The target is a JAB domain-containing protein from Candidatus Lokiarchaeota, possibly a single domain of a longer chain. Its site is a largely helical surface with adjoining loops and strands, approached here by an 81-residue minibinder.

Target sequence: MYQLKVEKDIILFVNLDVLDEIKRCVKKAYPNEACGLIFGTILEKKKLNSENEYSYHYYGYKFECIESSRKSPVAFLMDDYNKLVEISSKYSNDYNYQLLSIVHSHPGSAYPSGIDIPYMKSYYKSGISKFKYLIWTIMDRNSEELNGFIYIFDELKQISVKIRKF

Starting binder sequence: MEFKHKNYVVTMKRGKNEKGKLKVIIDIDFSDEATEDDKANAFLIGMLESRSILKAADVDGTLTIKIEKKGIKIFVDVDKN

Folding the sequences together gives this model.
């Protein structure tokens, strides 16, 4: 029986430029939590020896920082969401990129909080195909440690995050 | 709040739960022409809005999703447990 080793079977490759943009987004959001989106491609790779074993390599090509300022729930509603829809359309239409990851920061940890887990589960349970393989990426604001997580097999699992130039 | 797009509408209503704490219902209604991108964008809007509400309250909450034939309902129930 094959057991999927999520930490080595699912890898998010973060472009060096994307990492720099994440860091800037996190610094700009201080003292608040940063939020952003990684867009790119997913490559399925068949492992050797034809055991029907696969690894999944995510390539993060572009990053968009989402304004994290909290003006009010009413003021927050329209203009920010119009911009979000425009960004998503741009990457899908012009680059054929998909949403790979939602990124956010924590003041002292690169791990999910209690409030994060229900949110991550809810994207998984939505039944929306684009979120079936969504990665959650968390940066510790202080150390700049960057970790990735996926909700799969009804559990939250840590995945590999690697910084590369591509 | 109401966000209208060609192929979907996201609405948000606030209320109170059994303990008098914040309760939010986010309704996402899709037209028959809604693409996968439309569905993803609408859901992301609803989830970002619900997260900002919970973070502003600085308390624990329960998030529940109900899938319907023509849409999705997101229930945010702050401090219910």
């Amino acid at each position: 029986m094959y057991q999927l080793k999520v930490e080595k079977d699912i890898i998010l490759f973060v472009n060096l430029d994307v990492l720099d943009e994440i860091k800037r987004c996190v610094k700009k959001a201080y003292p608040n939590e940063a939020c952003g989106l990684i867009f790119g491609t997913i490559l399925e790779k068949k492992k050797l020896n034809s055991e029907n074993e696969y690894s999944y390599h995510y390539y993060g090509y572009k990053f968009e920082c989402i304004e994290s300022s909290r003006k009010s729930p009413v003021a927050f509603l329209m203009d920010d969401y119009n911009k979000l829809v425009e960004i998503s359309s741009k990457y899908s239409n012009d680059y054929n990129y998909q949403l790979l990851s939602i990124v956010h920061s924590h003041p002292g940890s690169a791990y999910p909080s209690g409030i994060d887990i229900p949110y991550m589960k809810s994207y998984y349970k939505s039944g929306i195909s684009k979120f079936k393989y969504l990665i959650w990426t968390i940066m510790d604001r202080n150390s700049e440690e960057l970790n990735g997580f996926i909700y799969i097999f009804d559990e939250l699992k840590q995945i590999s995050v690697k910084i590369r130039k591509f | 709040m109401e966000f209208k797009h060609k192929n979907y509408v996201v609405t948000m209503k606030r209320g109170k739960n059994e303990k008098g704490k914040l309760k939010v219902i986010i309704d996402i209604d899709f037209s028959d022409e809604a693409t996968e991108d439309d569905k993803a964008n609408a859901f992301l809007i609803g989830m970002l809005e619900s997260r900002s509400i919970l973070k502003a309250a600085d308390v624990d909450g329960t998030l529940t999703i109900k899938i319907e034939k023509k849409g999705i309902k997101i229930f945010v129930d702050v401090d219910k447990n």

At the start, the binder's first helix runs from the target's Lys130 and Phe131, past Tyr123, to Tyr119 and Ile115. Binder strands flank it, reaching the target's Tyr81 on one side and Ser122 on the other. All structures and outcomes here come from computer prediction, with nothing measured in a lab. Every substitution is in the binder, and each trial is compared with the baseline, the best design so far.

In the first trial, the E2Q+L48F variant's binding is predicted to parallel that of the starting design. Position 2 only grazes the target's Met78 with either side chain. On the binder helix, Phe48 settles against the target's Cys35, Ile66 and Leu84, which Leu48 only brushes. However, the binder's Leu44 loses the target's Leu84, so the contacts may simply be redistributed. Neither substitution is kept.

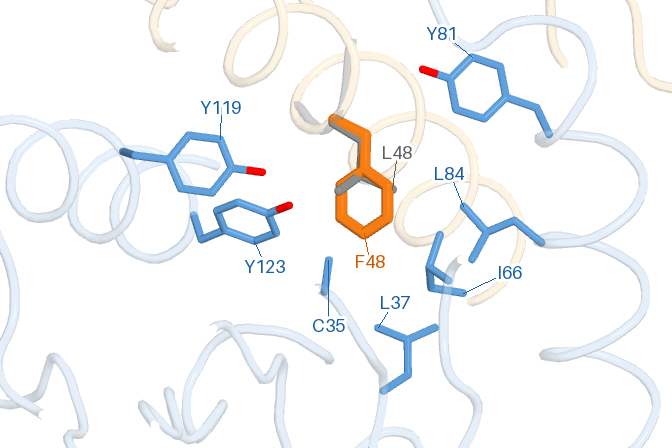
L48F near the target's Cys35, Ile66 and Leu84, with the old side chain gray, the new one orange and target residues blue. Only one of the repeated predictions is pictured each time, with dashes for its possible hydrogen bonds; the text goes by what most predictions agree on, which may be fewer bonds.

The predicted affinity conferred by R51M exceeds that of the baseline. Arg51, on the binder helix, forms salt bridges with the target's Glu33 and Asp116 and lies against Tyr119. Met51 gives up the salt bridges but keeps the ring contact, while the binder's Met47 gains a backbone hydrogen bond to that tyrosine. Charged groups are costly to strip of water, so a neutral chain may suit this spot better. R51M joins the baseline.

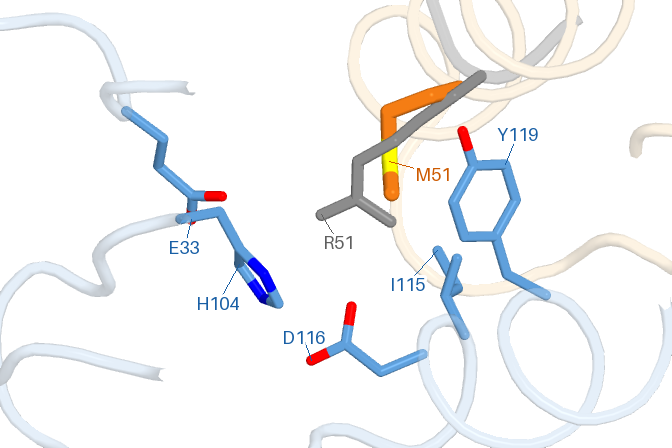
R51M beside the target's Glu33, Asp116 and Tyr119.

Modelled binding by the M51F variant resembles that of the baseline. Phe51 keeps the contact with the target's Tyr119 and also reaches His104. The position appears to accept either hydrophobic side chain, with no evident reward for the extra reach. Met51 stays.

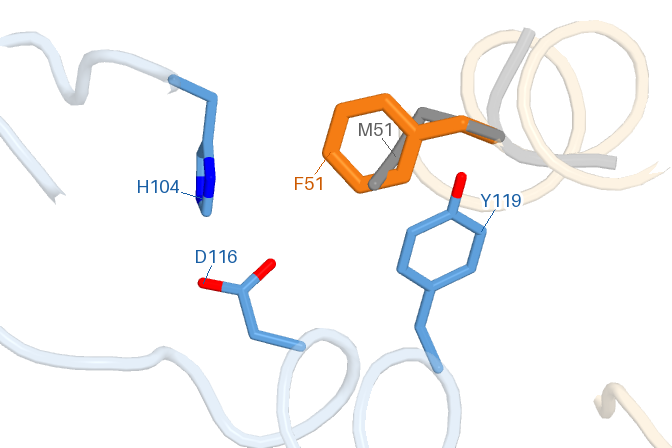
M51F with the target's His104 and Tyr119.

The F3L+E36K variant is predicted to underperform the baseline by a wide margin. On the binder's first strand, Phe3 rests against the target's Met78, Tyr81 and Asn82, and the smaller Leu3 loses Tyr81. On the helix, Glu36 hydrogen-bonds to the target's Ser129, whereas Lys36 finds no lasting partner and brings positive charge near the target's Lys130. Either change could be responsible, and both are dropped.

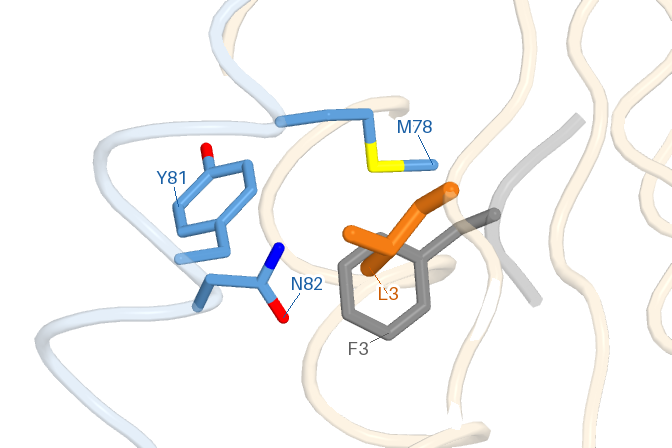
F3L beside the target's Met78, Tyr81 and Asn82.

The computed affinity conferred by M51K trails that of the baseline. Lys51 restores a salt bridge with the target's Asp116 and still touches Tyr119, while the binder's Ile65 loses the target's Lys125 and Ser126. With arginine and lysine both behind methionine, and phenylalanine level with it, position 51 seems to prefer a hydrophobic residue despite the acids nearby. Met51 is retained.

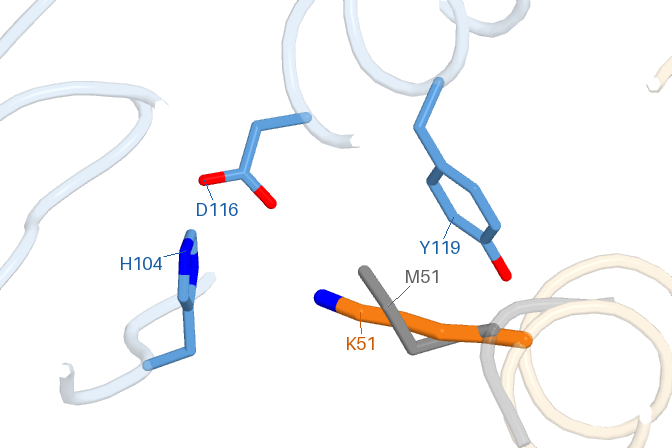
M51K near the target's Asp116 and Tyr119.

Binding by the L44M+V59F variant is predicted to surpass that of the baseline. In the binder helix, Met44 keeps leucine's contacts with the target's Leu37 and Leu84 and exchanges Tyr123 for Phe131. In a binder loop, Phe59 reaches the target's Ile115, where Val59 has no stable contact. The flexible methionine may fit its hydrophobic pocket better, or the ring may usefully extend the interface; the trial cannot separate them. Both enter the baseline, although the binder's Lys55 loses its salt bridge to the target's Glu33.

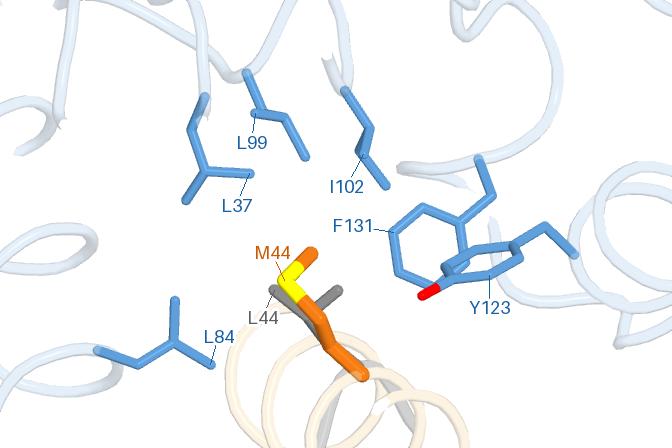
L44M among the target's Leu37, Leu84, Tyr123 and Phe131.

The I53V variant's predicted binding parallels the baseline's. Although position 53 is on the binding helix, neither side chain makes a persistent contact with the target, which probably explains why removing a methyl group matters little. Ile53 stays.

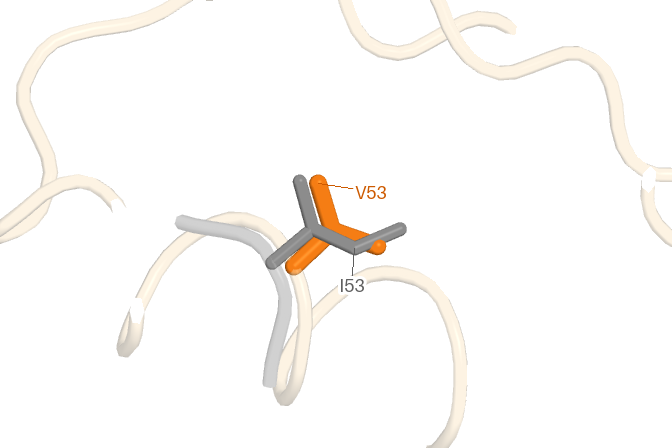
I53V, with no target residue close enough to be drawn.

The modelled affinity conferred by F3Y roughly equals that of the baseline. Tyr3 preserves the ring's contacts with the target's Met78, Tyr81 and Asn82 and adds a hydrogen bond to Asn82. That bond may merely replace one to water. Phe3 is kept.

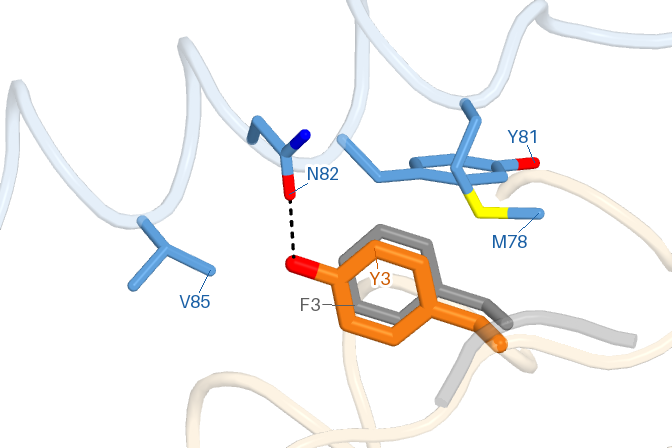
F3Y against the target's Met78, Tyr81 and Asn82.

Predicted binding by the A40V+S50V variant falls far behind that of the baseline. The binder's Ala40 sits against the target's Lys130 and Phe131, but Val40 only skims Gly127 and Ile128. Val50 loses serine's light touch on the target's Tyr119, and the binder's Glu36 loses its hydrogen bond to the backbone of the target's Ser129. Valine may be too bulky at position 40, but both changes also put a β-branched residue in a helix, where it is generally less favorable. Neither is kept.

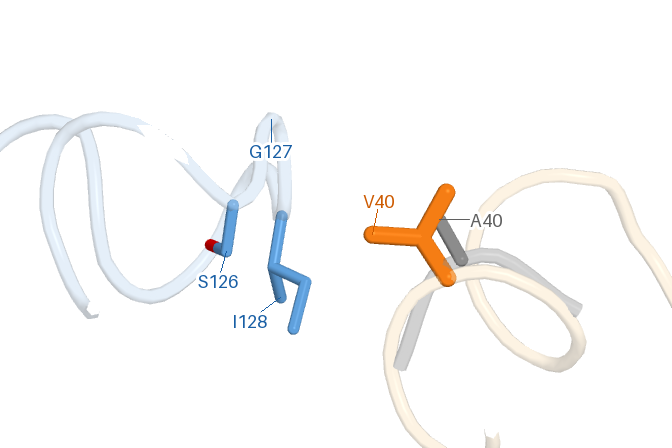
A40V near the target's Gly127 and Ile128, with the old binder superimposed on the new pose.

The F3I+I72V variant is expected to bind far more weakly than the baseline. Ile3 holds the target's Tyr81 but loses Met78 and Asn82. On the binder's fifth strand, Val72 gives up isoleucine's marginal contact with the target's Ser126 and Ile128. The binder's Leu48 also comes away from the target's Phe76 and Tyr81. Losing the ring at position 3 is again a plausible cause, though I72V may contribute. Both are discarded.

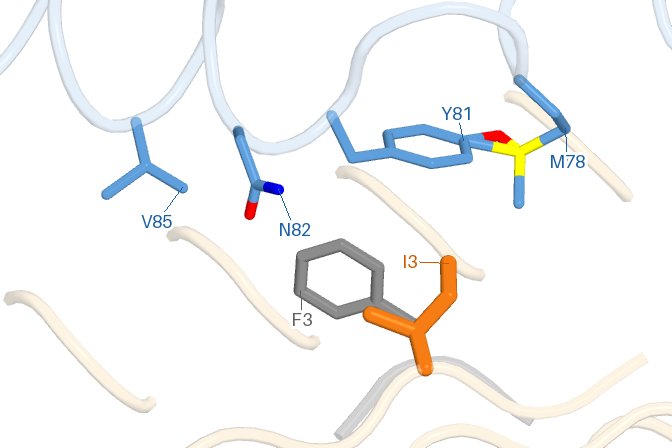
F3I beside the target's Met78, Tyr81 and Asn82.

The predicted affinity conferred by F43Y+I45T trails the baseline's by a large margin. On the binder helix, Tyr43 retains phenylalanine's contacts with the target's Ser122, Tyr123, Ser126, Ile128 and Phe131 and adds hydrogen bonding to Ser122. Thr45 only grazes the target's Tyr81, which Ile45 contacts firmly. Burying a hydroxyl at position 43, losing hydrophobic cover at position 45, or both could explain the drop. The baseline stands.

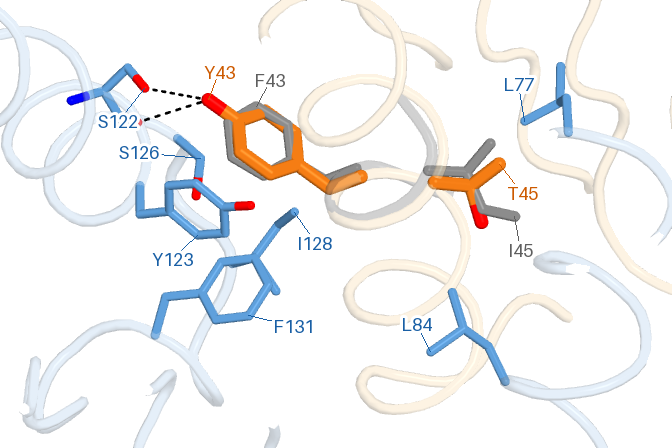
F43Y+I45T with the target's Leu77, Ser122, Tyr123, Ile128 and Phe131.

Computed binding by the Y8I+I65D variant trails that of the baseline. On the binder's second strand, Ile8 meets the target's Tyr81, whereas Tyr8 just brushes Val85. On the fourth strand, Asp65 hydrogen-bonds to the target's Ser122 but loses isoleucine's contact with Lys125. Aspartate is poorly suited to strands and costly to bury, making it a reasonable suspect, although it is not tested alone. Neither substitution is carried forward.

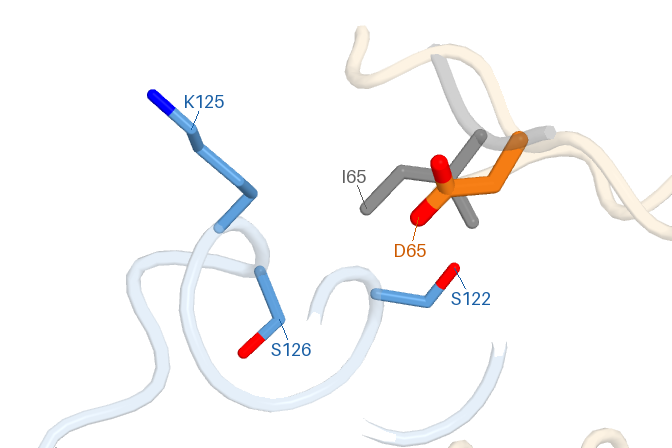
I65D near the target's Ser122, Lys125 and Ser126.

The F3H+M51F variant's modelled binding underperforms the baseline's. His3 keeps the target's Met78 but loses Tyr81 and Asn82, while Phe51 lies against the target's Tyr119 as methionine does. M51F alone makes little difference on an earlier baseline, so the smaller, more polar ring at position 3 is the likelier cause. Both are set aside.

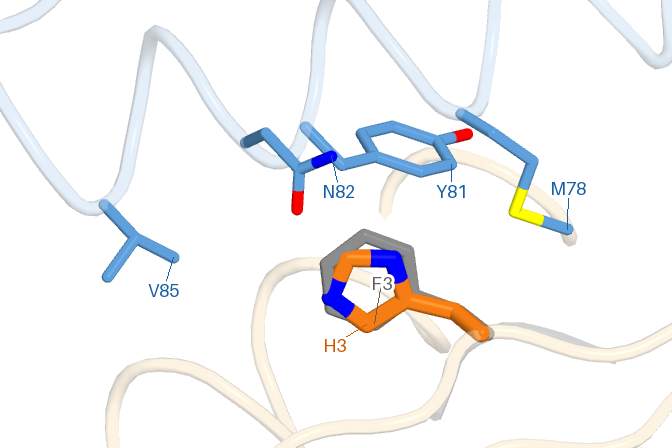
F3H with the target's Met78, Tyr81 and Asn82.

The affinity conferred by F3Y+S52K is predicted to be about equal to the baseline's. Tyr3 again adds a hydrogen bond to the target's Asn82. On the binder helix, Ser52 hydrogen-bonds to the backbone of the target's Val74; the longer Lys52 instead lies along Ala75 and Phe76, bonding to the Phe76 backbone and to Tyr81. Since F3Y alone is also neutral, position 52 appears to accept either arrangement. The baseline is unchanged.

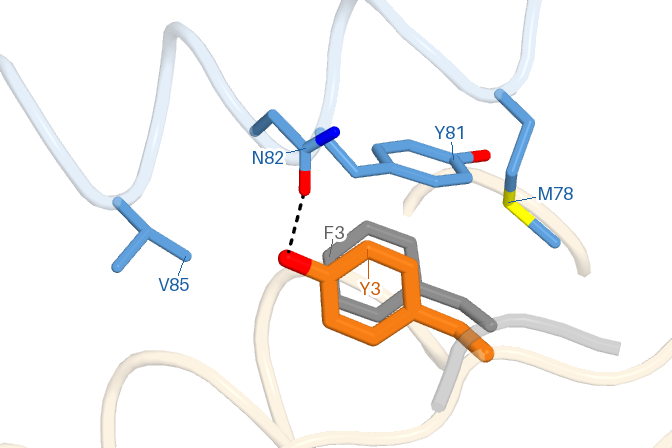
F3Y near the target's Met78, Tyr81 and Asn82.

Predicted binding by the Y8F variant resembles that of the baseline. Either ring at this strand position only skims the target's Val85, so the hydroxyl seems to contribute little. Tyr8 stays.

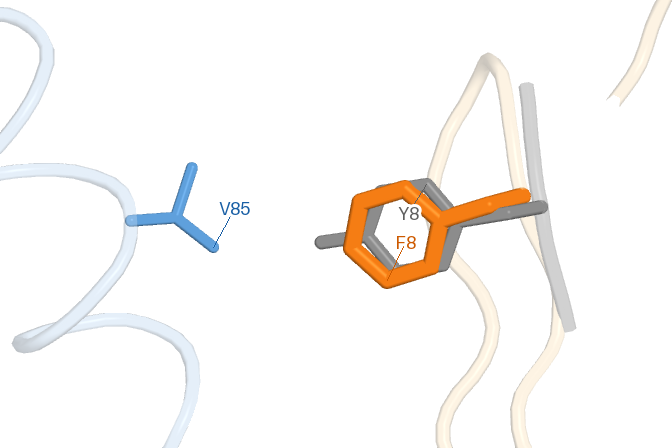
Y8F beside the target's Val85.

The M47N+L63F variant is computed to bind far less well than the baseline. Mid-helix, the binder's Met47 lies against the target's Tyr119, Ser122 and Tyr123, and its backbone hydrogen-bonds to Tyr119. Asn47 still touches the tyrosines and bonds to Ser122, but the backbone bond is lost. On the fourth strand, Phe63 extends leucine's contact with the target's Tyr119 to Ile115 and Pro118. A short polar residue may be a poor match for the tyrosines, or the new ring may crowd the fit. Neither is kept.

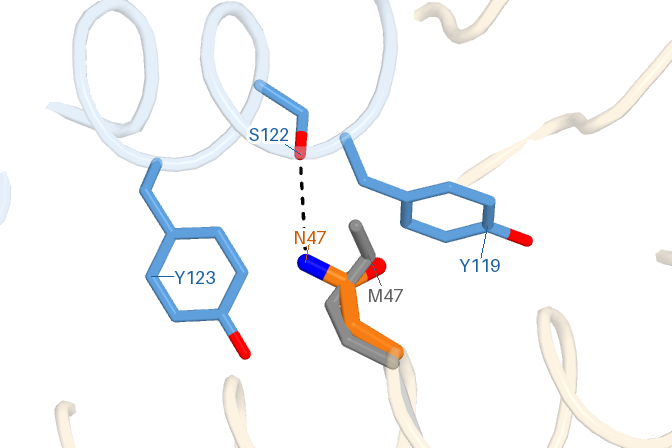
M47N among the target's Tyr119, Ser122 and Tyr123.

The predicted affinity conferred by M47Y falls far below that of the baseline. The binder adopts a different pose, in which Tyr47 abandons the target's Tyr119, Ser122 and Tyr123 for the target's Tyr54 and Tyr56, hydrogen-bonding to the Tyr54 backbone. This suggests that the original site cannot accommodate a large rigid ring in place of methionine. Met47 is retained.

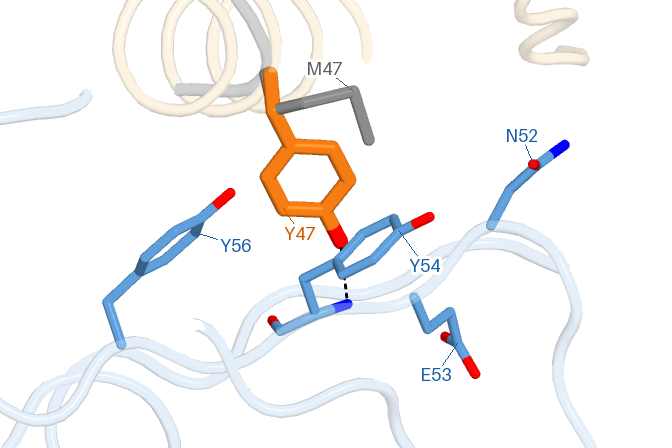
M47Y by the target's Tyr54 and Tyr56, with the old binder superimposed on the new pose.

The best design overall carries L44M+R51M+V59F. It is predicted to bind far better than the starting design, and its interface is modelled with confidence.

Final binder sequence: MEFKHKNYVVTMKRGKNEKGKLKVIIDIDFSDEATEDDKANAFMIGMLESMSILKAADFDGTLTIKIEKKGIKIFVDVDKN

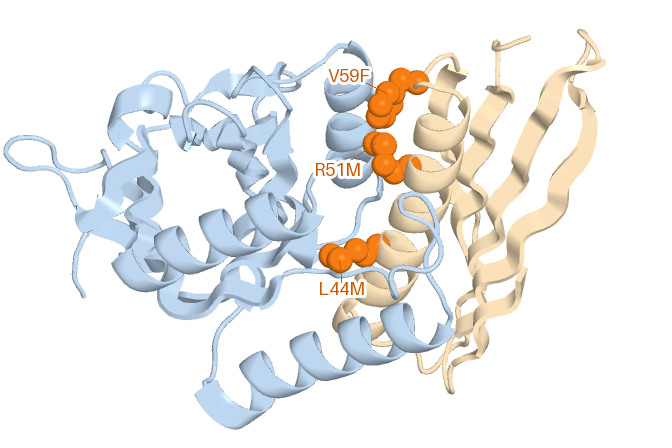
The final complex, with the target pale blue, the binder pale orange and the side chains that differ from the start as orange spheres.

For this target, the predictions favor a binder helix with a mostly hydrophobic face. Phe43 and Met47 cover the target's surface around Ser122 and Tyr123, and Met44 reaches its Leu37, Leu84 and Phe131. Binder position 51 favors methionine or phenylalanine against the target's Tyr119. At the flanks, binder position 3 accepts phenylalanine or tyrosine against the target's Met78, Tyr81 and Asn82, and Phe59 covers the target's Ile115, though its benefit is seen only together with Met44.

The predictions argue most directly against a positive charge at binder position 51 and tyrosine at 47. Paired substitutions suggest, less firmly, keeping the binder's Ala40 small, Glu36 acidic beside the target's Ser129, and Phe43, Ile45, Met47 and Ile65 nonpolar, while avoiding aliphatic residues or histidine at position 3. Throughout, the modelled interface appears to reward well-fitted hydrophobic side chains more than added hydrogen bonds or salt bridges.